# Side-chain changes in a minibinder against adenosylcobinamide kinase

Target, adenosylcobinamide kinase from Bacillota: MMLIIGGAGQGKLAYALEKTGYGPDQVARTPEEARTRPIFAGLEQWPELDENELLAANPDVILICDEVGCGVVPVEPAQRRRREQVGRLCCRLAKRAERVERIFCGLPMVLKGEGPWN

Starting design, an 86-residue minibinder: SMERYPGEVRLVQMVIHEVVKNPSMKEEGKNGFRNYLAFLKREKPKDYKGLLEAFLEAAKELSKKPGYEEFANEIIEIIKKKLREV

Modelled complex:
């Protein structure tokens, strides 16, 4: 699997679509859709994701996640716990990913992996 | 003013560094930066002018470094155009 991270508004999804040639209808927004679709966008909205079940169903999925460390820390304790859950999920996924890229202003920085994507 | 927006300023510095390292990405970098400014105007309107001023300051500092002047000046012109529209 591949992981794409970066702040909100950095163009992560547009980058993934351009690089893969997939259309918008091939983008999952829920874990259920991500079982069969090649791109899962909005991973930060699913801190309780069962990544083992997802990757067993779709081992080549491209996961897209907003970086959670780029903003005001939430005041509400439940929101802080969710932010921490997402951070831990992303760390686990980065360890398993064959490739990790950070997107900033539409430009990729390869954090894990070698050579061009593909 | 750069100190008020350290994360955002770092992103602009990274764009300039990456394009200097890989000049073939110049147009992608400018387009991506324009898209980022549009996002900031929409989502952080109260901070938008201050962000532009911080970005301008950062790009001007980088323009003084050997090898950075050409692209940093192109980023500066994008920022100046947006400041005239505020």
């Amino acid at each position: 699997m591949m992981l794409i991270i970066g702040g909100a508004g950095q163009g992560k999804l547009a980058y993934a679509l351009e690089k893969t040639g997939y259309g918008p209808d091939q983008v999952a927004r829920t874990p259920e859709e991500a079982r069969t679709r090649p791109i899962f966008a909005g991973l930060e909205q699913w801190p309780e994701l069962d990544e083992n079940e997802l990757l067993a169903a779709n081992p080549d999925v491209i996961l897209i996640c907003d970086e959670v460390g780029c903003g005001v820390v939430p005041v509400e304790p439940a929101q802080r716990r969710r932010r921490e859950q997402v951070g831990r999920l992303c760390c686990r996924l980065a360890k398993r990913a064959e490739r990790v890229e950070r997107i900033f202003c539409g430009l990729p920085m390869v954090l894990k992996g070698e050579g061009p994507w593909n | 003013s750069m100190e008020r927006y350290p994360g955002e300023v770092r992103l602009v510095q990274m764009v300039i560094h990456e394009v200097v390292k890989n000049p073939s990405m110049k147009e992608e970098g400018k387009n991506g930066f324009r898209n980022y400014l549009a996002f900031l105007k929409r989502e952080k309107p109260k901070d938008y002018k201050g962000l532009l001023e911080a970005f301008l300051e950062a790009a001007k500092e980088l323009s003084k470094k050997p090898g950075y002047e050409e692209f940093a000046n192109e980023i500066i012109e994008i920022i100046k155009k947006k400041l005239r529209e505020v």

The site centred on target strand residues F104, L107 and P108, the turn through C105 and G106, and a separate loop carrying A8, G9 and Q10. From binder helix 1, M14 lay against F104, V15 against F104 and C105, and E18 against F104 and L107. From helix 2, M25 covered L107 and P108, Y36 met Q10 and C105, and F39 rested on A8 and G9.

All structures and binding changes here were predicted computationally, and none was observed in an experiment. Each mutant was made from, and compared with, the best design up to that point, called the working design.

## Helix 2 beside the target's turn and loop

Engineered into the starting design, the E28R change in helix 2 was predicted to tighten binding greatly. The glutamate had only grazed target C105 and L107. Arginine formed a salt bridge with the target's E18, donated a hydrogen bond to the G106 backbone and lay against G106 and L107. It probably suited this spot because its long stem could cover the turn while its positive tip reached an acidic partner. This mutant became the working design.

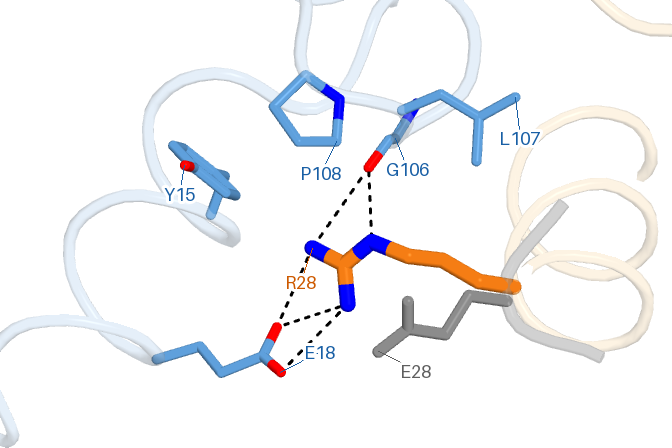
E28R with target Y15, E18, G106, L107 and P108, showing the old side chain in gray, the new one in orange and target residues in blue. Only one of the repeated predictions is pictured each time, with dashes for its possible hydrogen bonds; the discussion ignores those that don't recur across predictions.

R28N in the binder weakened predicted binding. Asparagine lost the salt bridge to target E18 and the hydrogen bond to G106, and merely brushed C105 and L107, much as glutamate had. Polarity alone was apparently not enough without arginine's reach and positive charge, so R28 stayed.

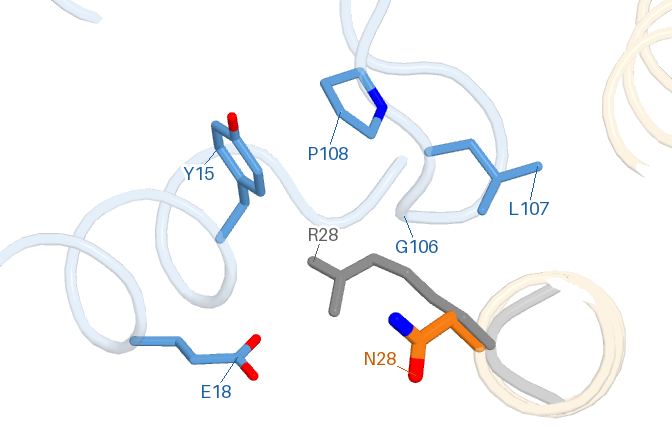
R28N beside target Y15, E18, G106, L107 and P108.

The thing to know about F39D, further along helix 2, is that it sharply weakened the modelled interaction. Phenylalanine had rested on target A8 and G9, whereas the aspartate mutant could not be placed reliably on the target, leaving no new contacts to interpret. Alanine and glycine expose a flat surface that a ring can cover, and they likely offered little to compensate a carboxylate for losing water. F39 was kept.

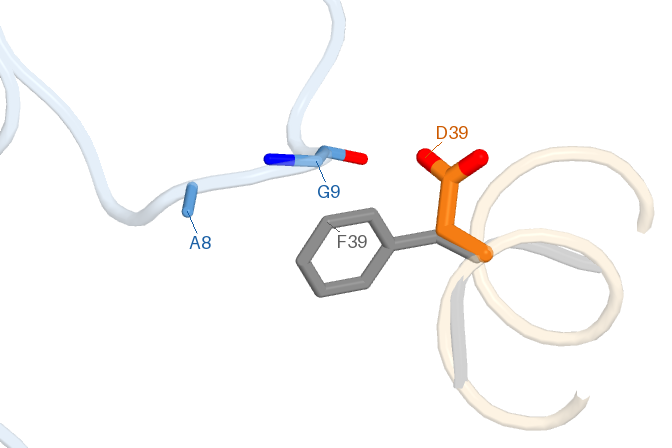
F39D laid onto the working design's pose, with target A8 and G9.

## Around target Q10 and C105

With L11I in helix 1, the predicted association with the target improved. Leucine had contacted target Q10 and F104, while isoleucine kept only Q10, and binder R28 stopped packing against G106. The contacts did not explain the gain, although the β-branched shape may have fitted the local space better. I11 was carried forward alongside R28.

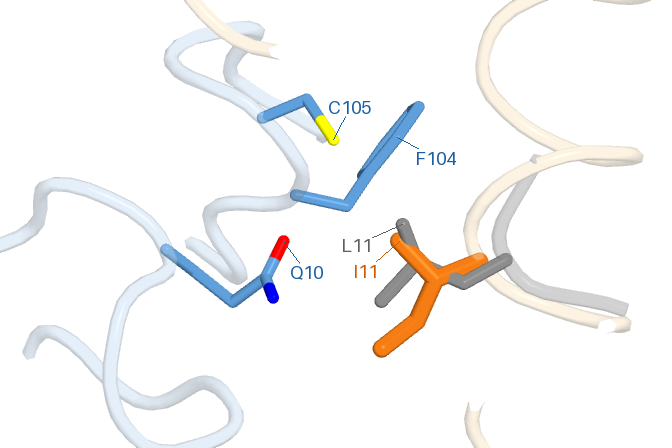
L11I with target Q10, F104 and C105.

There was reason to expect that Y36L in helix 2 made binding weaker. Tyrosine had spanned target Q10 and C105, but leucine reached only C105. The smaller aliphatic side chain seemed unable to bridge the loop and the turn as the ring had, and the change was dropped.

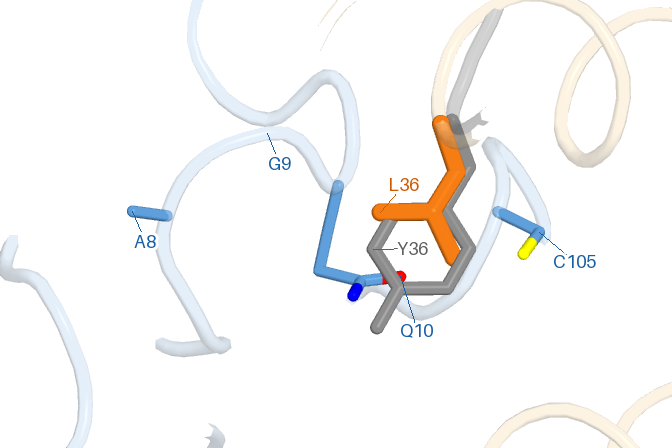
Y36L with target A8, G9, Q10 and C105.

Engineered into the working design, F33V loosened computed binding. The phenylalanine, a helical turn from position 36, had sat against target C105, which valine scarcely reached. Binder V15 picked up a contact with target L107, but that apparently did not make up for the missing ring. F33 remained.

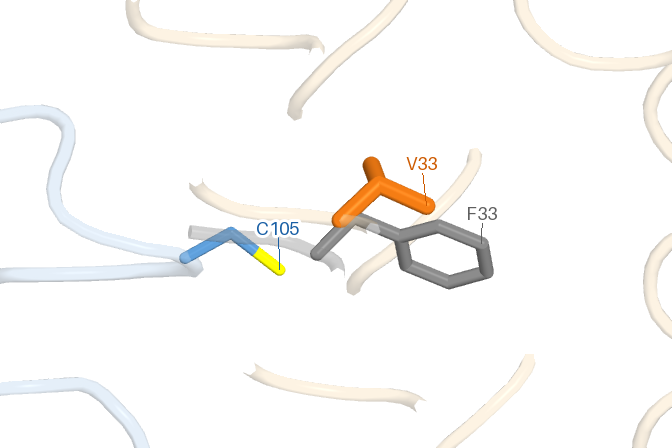
F33V next to target C105.

Y36W in the binder strengthened predicted binding. Tryptophan kept tyrosine's contacts with target Q10 and C105 and extended onto G9. Glycine leaves the backbone open to a flat partner, so the broader indole plausibly covered more of the loop, in keeping with the loss when leucine covered less. W36 joined I11 and R28 in the working design.

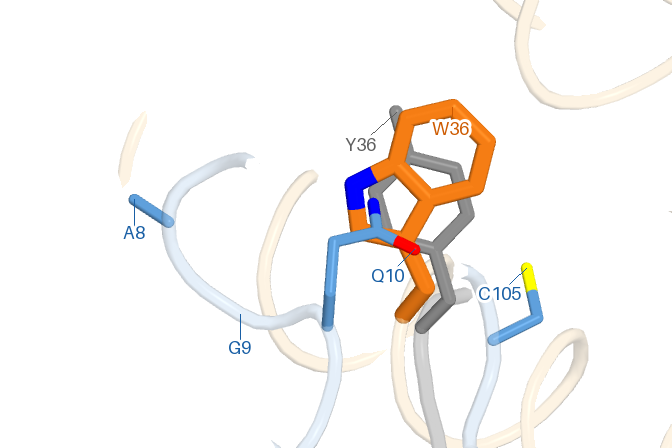
Y36W with target A8, G9, Q10 and C105.

## Near target C70 and G71

The thing to know about G7Q in helix 1 is that it left the predicted interaction about the same. Glycine had made no consistent target contact, and glutamine only skimmed target C70. Such a light touch from a flexible polar side chain probably buried little surface. The working design kept G7.

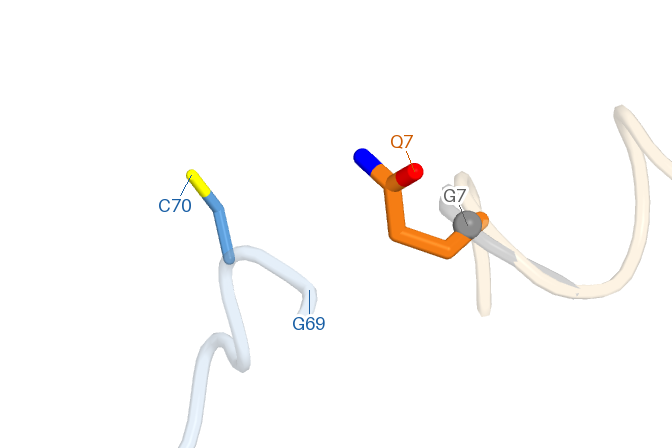
G7Q near target G69 and C70.

With K44R, in a binder loop, the modelled association seemed to hold. Lysine had no lasting contact with the target, and arginine just reached target G71. The swap preserved the charge and, unlike arginine at position 28, found no acidic partner, which may be why it mattered so little. It was not adopted.

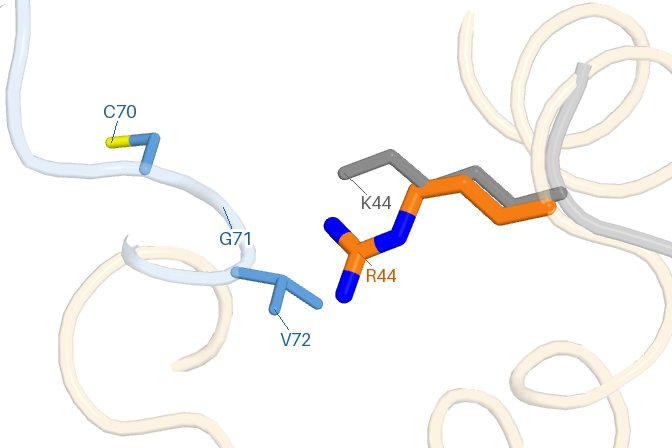
K44R near target C70, G71 and V72.

## The aromatic face of helix 2

There was reason to expect that F33P made binding much weaker. Proline still contacted target C105, as phenylalanine had, but the surrounding interface shifted. Binder I11 gained a contact with C105 and binder V15 with L107, while R28 lost its hydrogen bond to the G106 backbone and came near the positive charge of target K19. Proline lacks the amide hydrogen that a helix relies on, so it may have distorted helix 2 and displaced the arginine. The change was discarded.

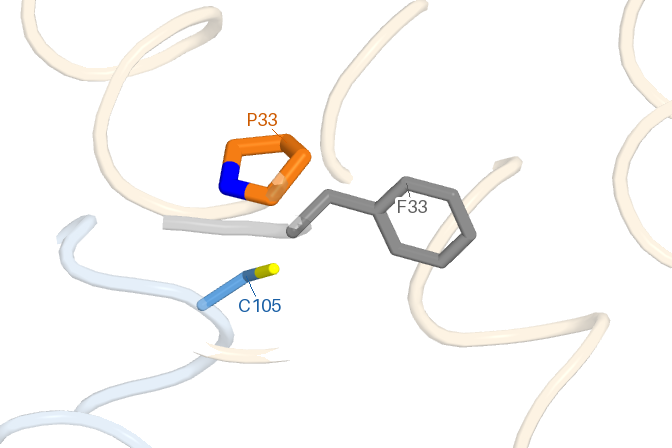
F33P next to target C105.

Built into the working design, F39Y was predicted to preserve binding. Tyrosine lay on target A8 and G9 just as phenylalanine had, and its hydroxyl added no new contact. The shared ring appeared to do the work, and F39 was left in place.

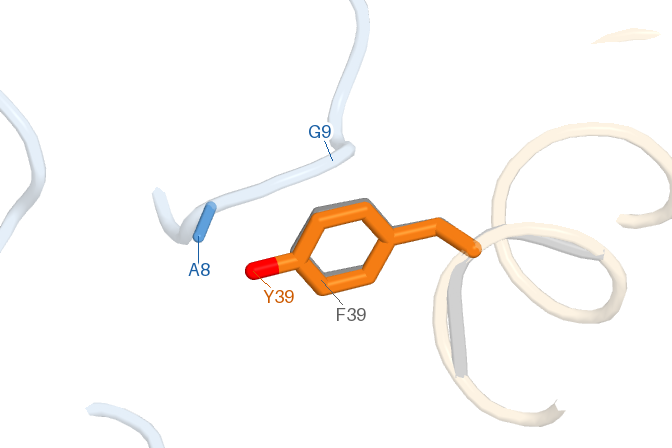
F39Y with target A8 and G9.

F39H in the binder left computed binding essentially as it was. Histidine, though smaller and more polar than phenylalanine, covered the same target residues, A8 and G9. Taken with the tyrosine and aspartate mutants, this suggested that a flat ring mattered more here than strong hydrophobicity. The working design still carried F39.

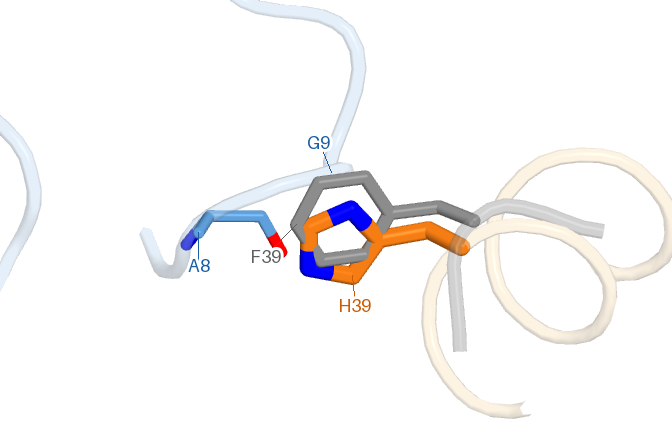
F39H with target A8 and G9.

## Facing target F104 and C105

The thing to know about F33E is that it weakened the predicted interaction. Glutamate made only glancing contact with target C105, where the ring had packed, although binder R28 regained its packing against G106. A flexible, charged side chain was probably a poor cover for the largely nonpolar cysteine. F33 was retained.

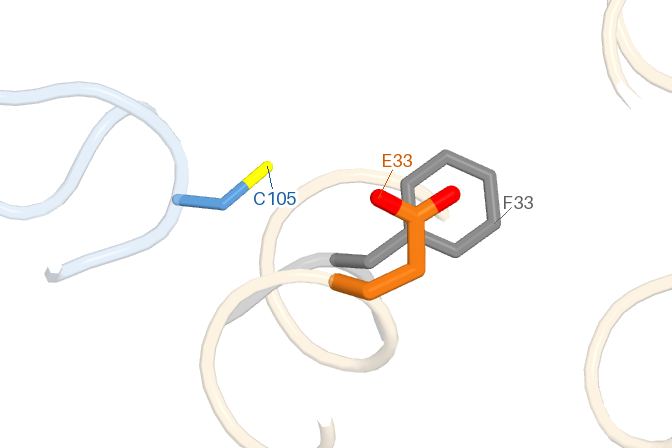
F33E next to target C105.

With I11M in helix 1, the modelled association deteriorated. Isoleucine had sat against target Q10, whereas methionine only brushed Q10 and F104. Since isoleucine had also outperformed leucine, the position seemed to prefer a compact β-branched shape, and hydrophobicity alone could not account for the differences. I11 stayed.

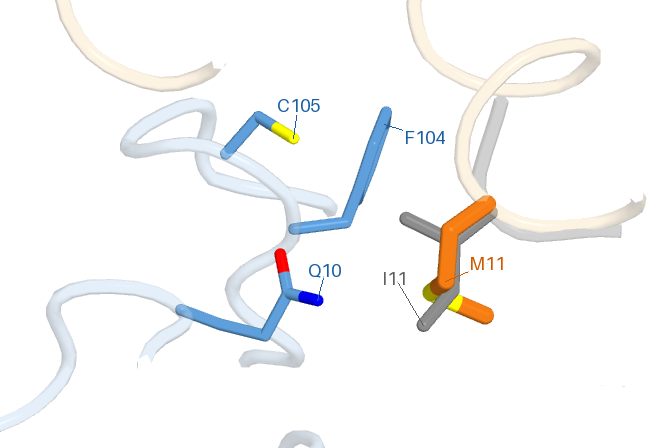
I11M with target Q10, F104 and C105.

There was reason to expect that F33D made binding far weaker. Phenylalanine had covered target C105, but the mutant gave no trustworthy bound arrangement to compare. Aspartate carries the same charge as glutamate while being shorter and less favorable in a helix, which might explain its larger penalty. The working design kept F33.

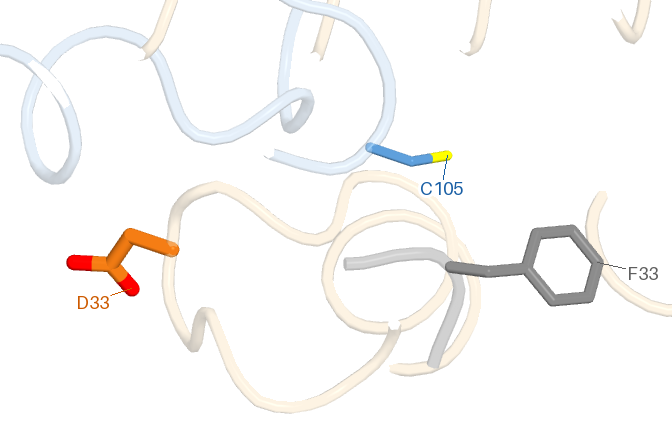
F33D laid onto the working design's pose, with target C105.

## Along the target's loops and the edges of the site

Engineered into the working design, G7H left predicted binding about level. Histidine settled against target C70, where glycine had made no steady contact. As with glutamine, reaching this edge of the site brought no clear benefit, a reminder that an added contact need not improve a design. G7 was kept.

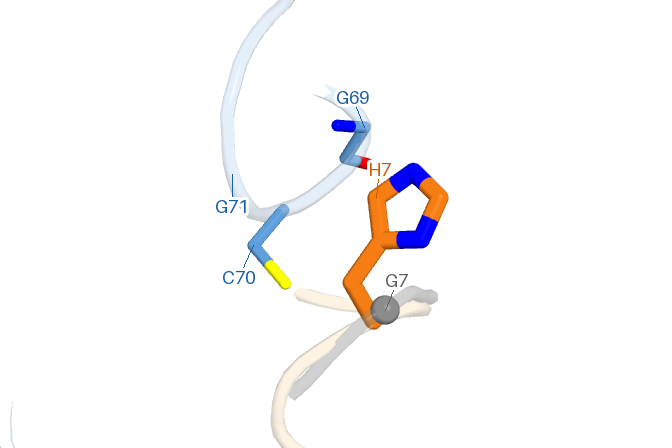
G7H near target G69, C70 and G71.

W36K in the binder greatly weakened computed binding. Lysine retained the contacts with target Q10 and C105 and donated a hydrogen bond to the A8 backbone, and binder R28 again packed against G106, but the contact with G9 was lost. A thin, charged chain likely could not replace the broad indole surface, and the hydrogen bond may not have repaid the cost of partly burying its charge. W36 remained.

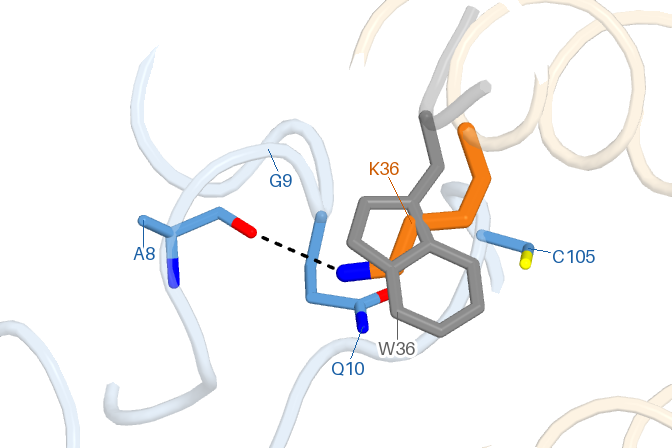
W36K with target A8, G9, Q10 and C105.

The thing to know about V19I in helix 1 is that it made little difference to the modelled interaction. Valine had only grazed target L107, and isoleucine, despite its extra carbon, made no consistent target contact. The position probably contributed little with either residue, and V19 stayed.

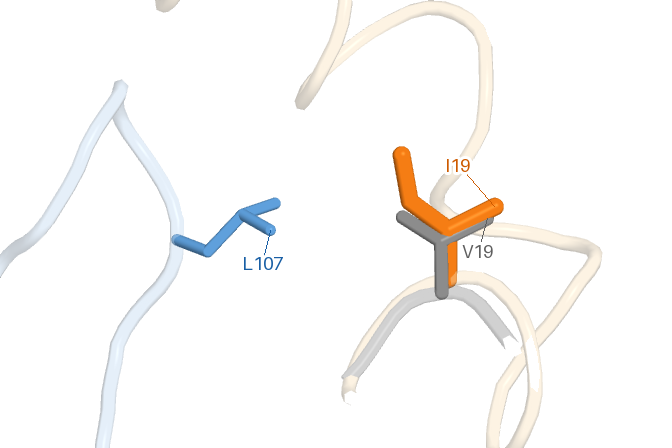
V19I near target L107.

With K44M, the predicted association seemed to hold. Methionine rested against target V72, whereas lysine had no stable partner. Packing from a binder loop at the rim may have been too exposed or mobile to count for much, consistent with the neutral result for arginine. The change was not carried forward.

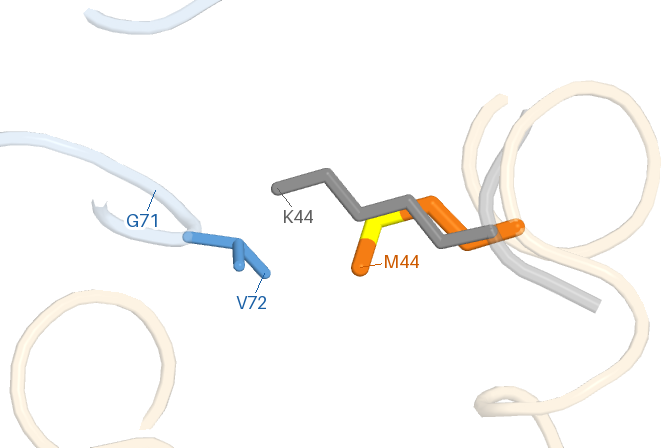
K44M near target G71 and V72.

## What this target wants from a binder

The best design overall carried L11I, E28R and Y36W. It was predicted to bind far better than the starting design, and its interface was modelled with confidence.

Final sequence: SMERYPGEVRIVQMVIHEVVKNPSMKERGKNGFRNWLAFLKREKPKDYKGLLEAFLEAAKELSKKPGYEEFANEIIEIIKKKLREV

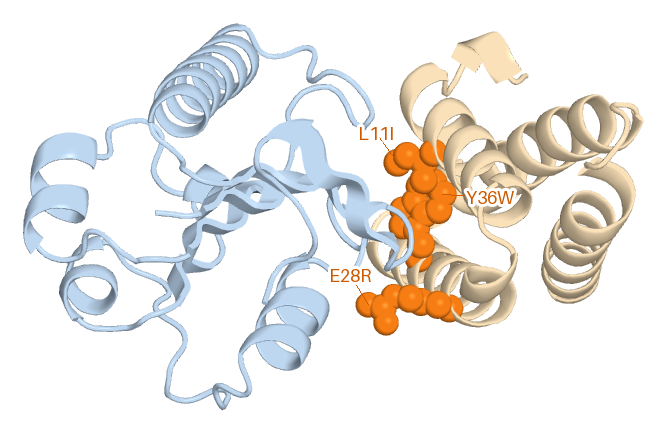
The whole final complex, with the target in pale blue, the binder in pale orange and the side chains that differ from the start as orange spheres.

The predictions favored a helix 2 that presented an arginine followed by a row of rings. Position 28 did best with arginine, long enough to pair with target E18 and hydrogen-bond to the G106 backbone. Position 33 favored phenylalanine against C105 over every replacement tried, and position 36 favored tryptophan across G9, Q10 and C105. Position 39 accepted phenylalanine, tyrosine or histidine over A8 and G9.

On helix 1, the predictions favored isoleucine at position 11 against target Q10. Binder M14, V15 and E18, together with M25 on helix 2, covered the patch formed by target F104, C105 and L107, although their preferences were not tested. Changes at the peripheral binder positions 7, 19 and 44 made little predicted difference, even when they added a contact.

The models disfavored acidic residues at 28, 33 and 39, asparagine at 28, valine or proline at 33, leucine or lysine at 36, and methionine at 11. The largest predicted losses came from replacing a helix 2 ring with aspartate, lysine or proline.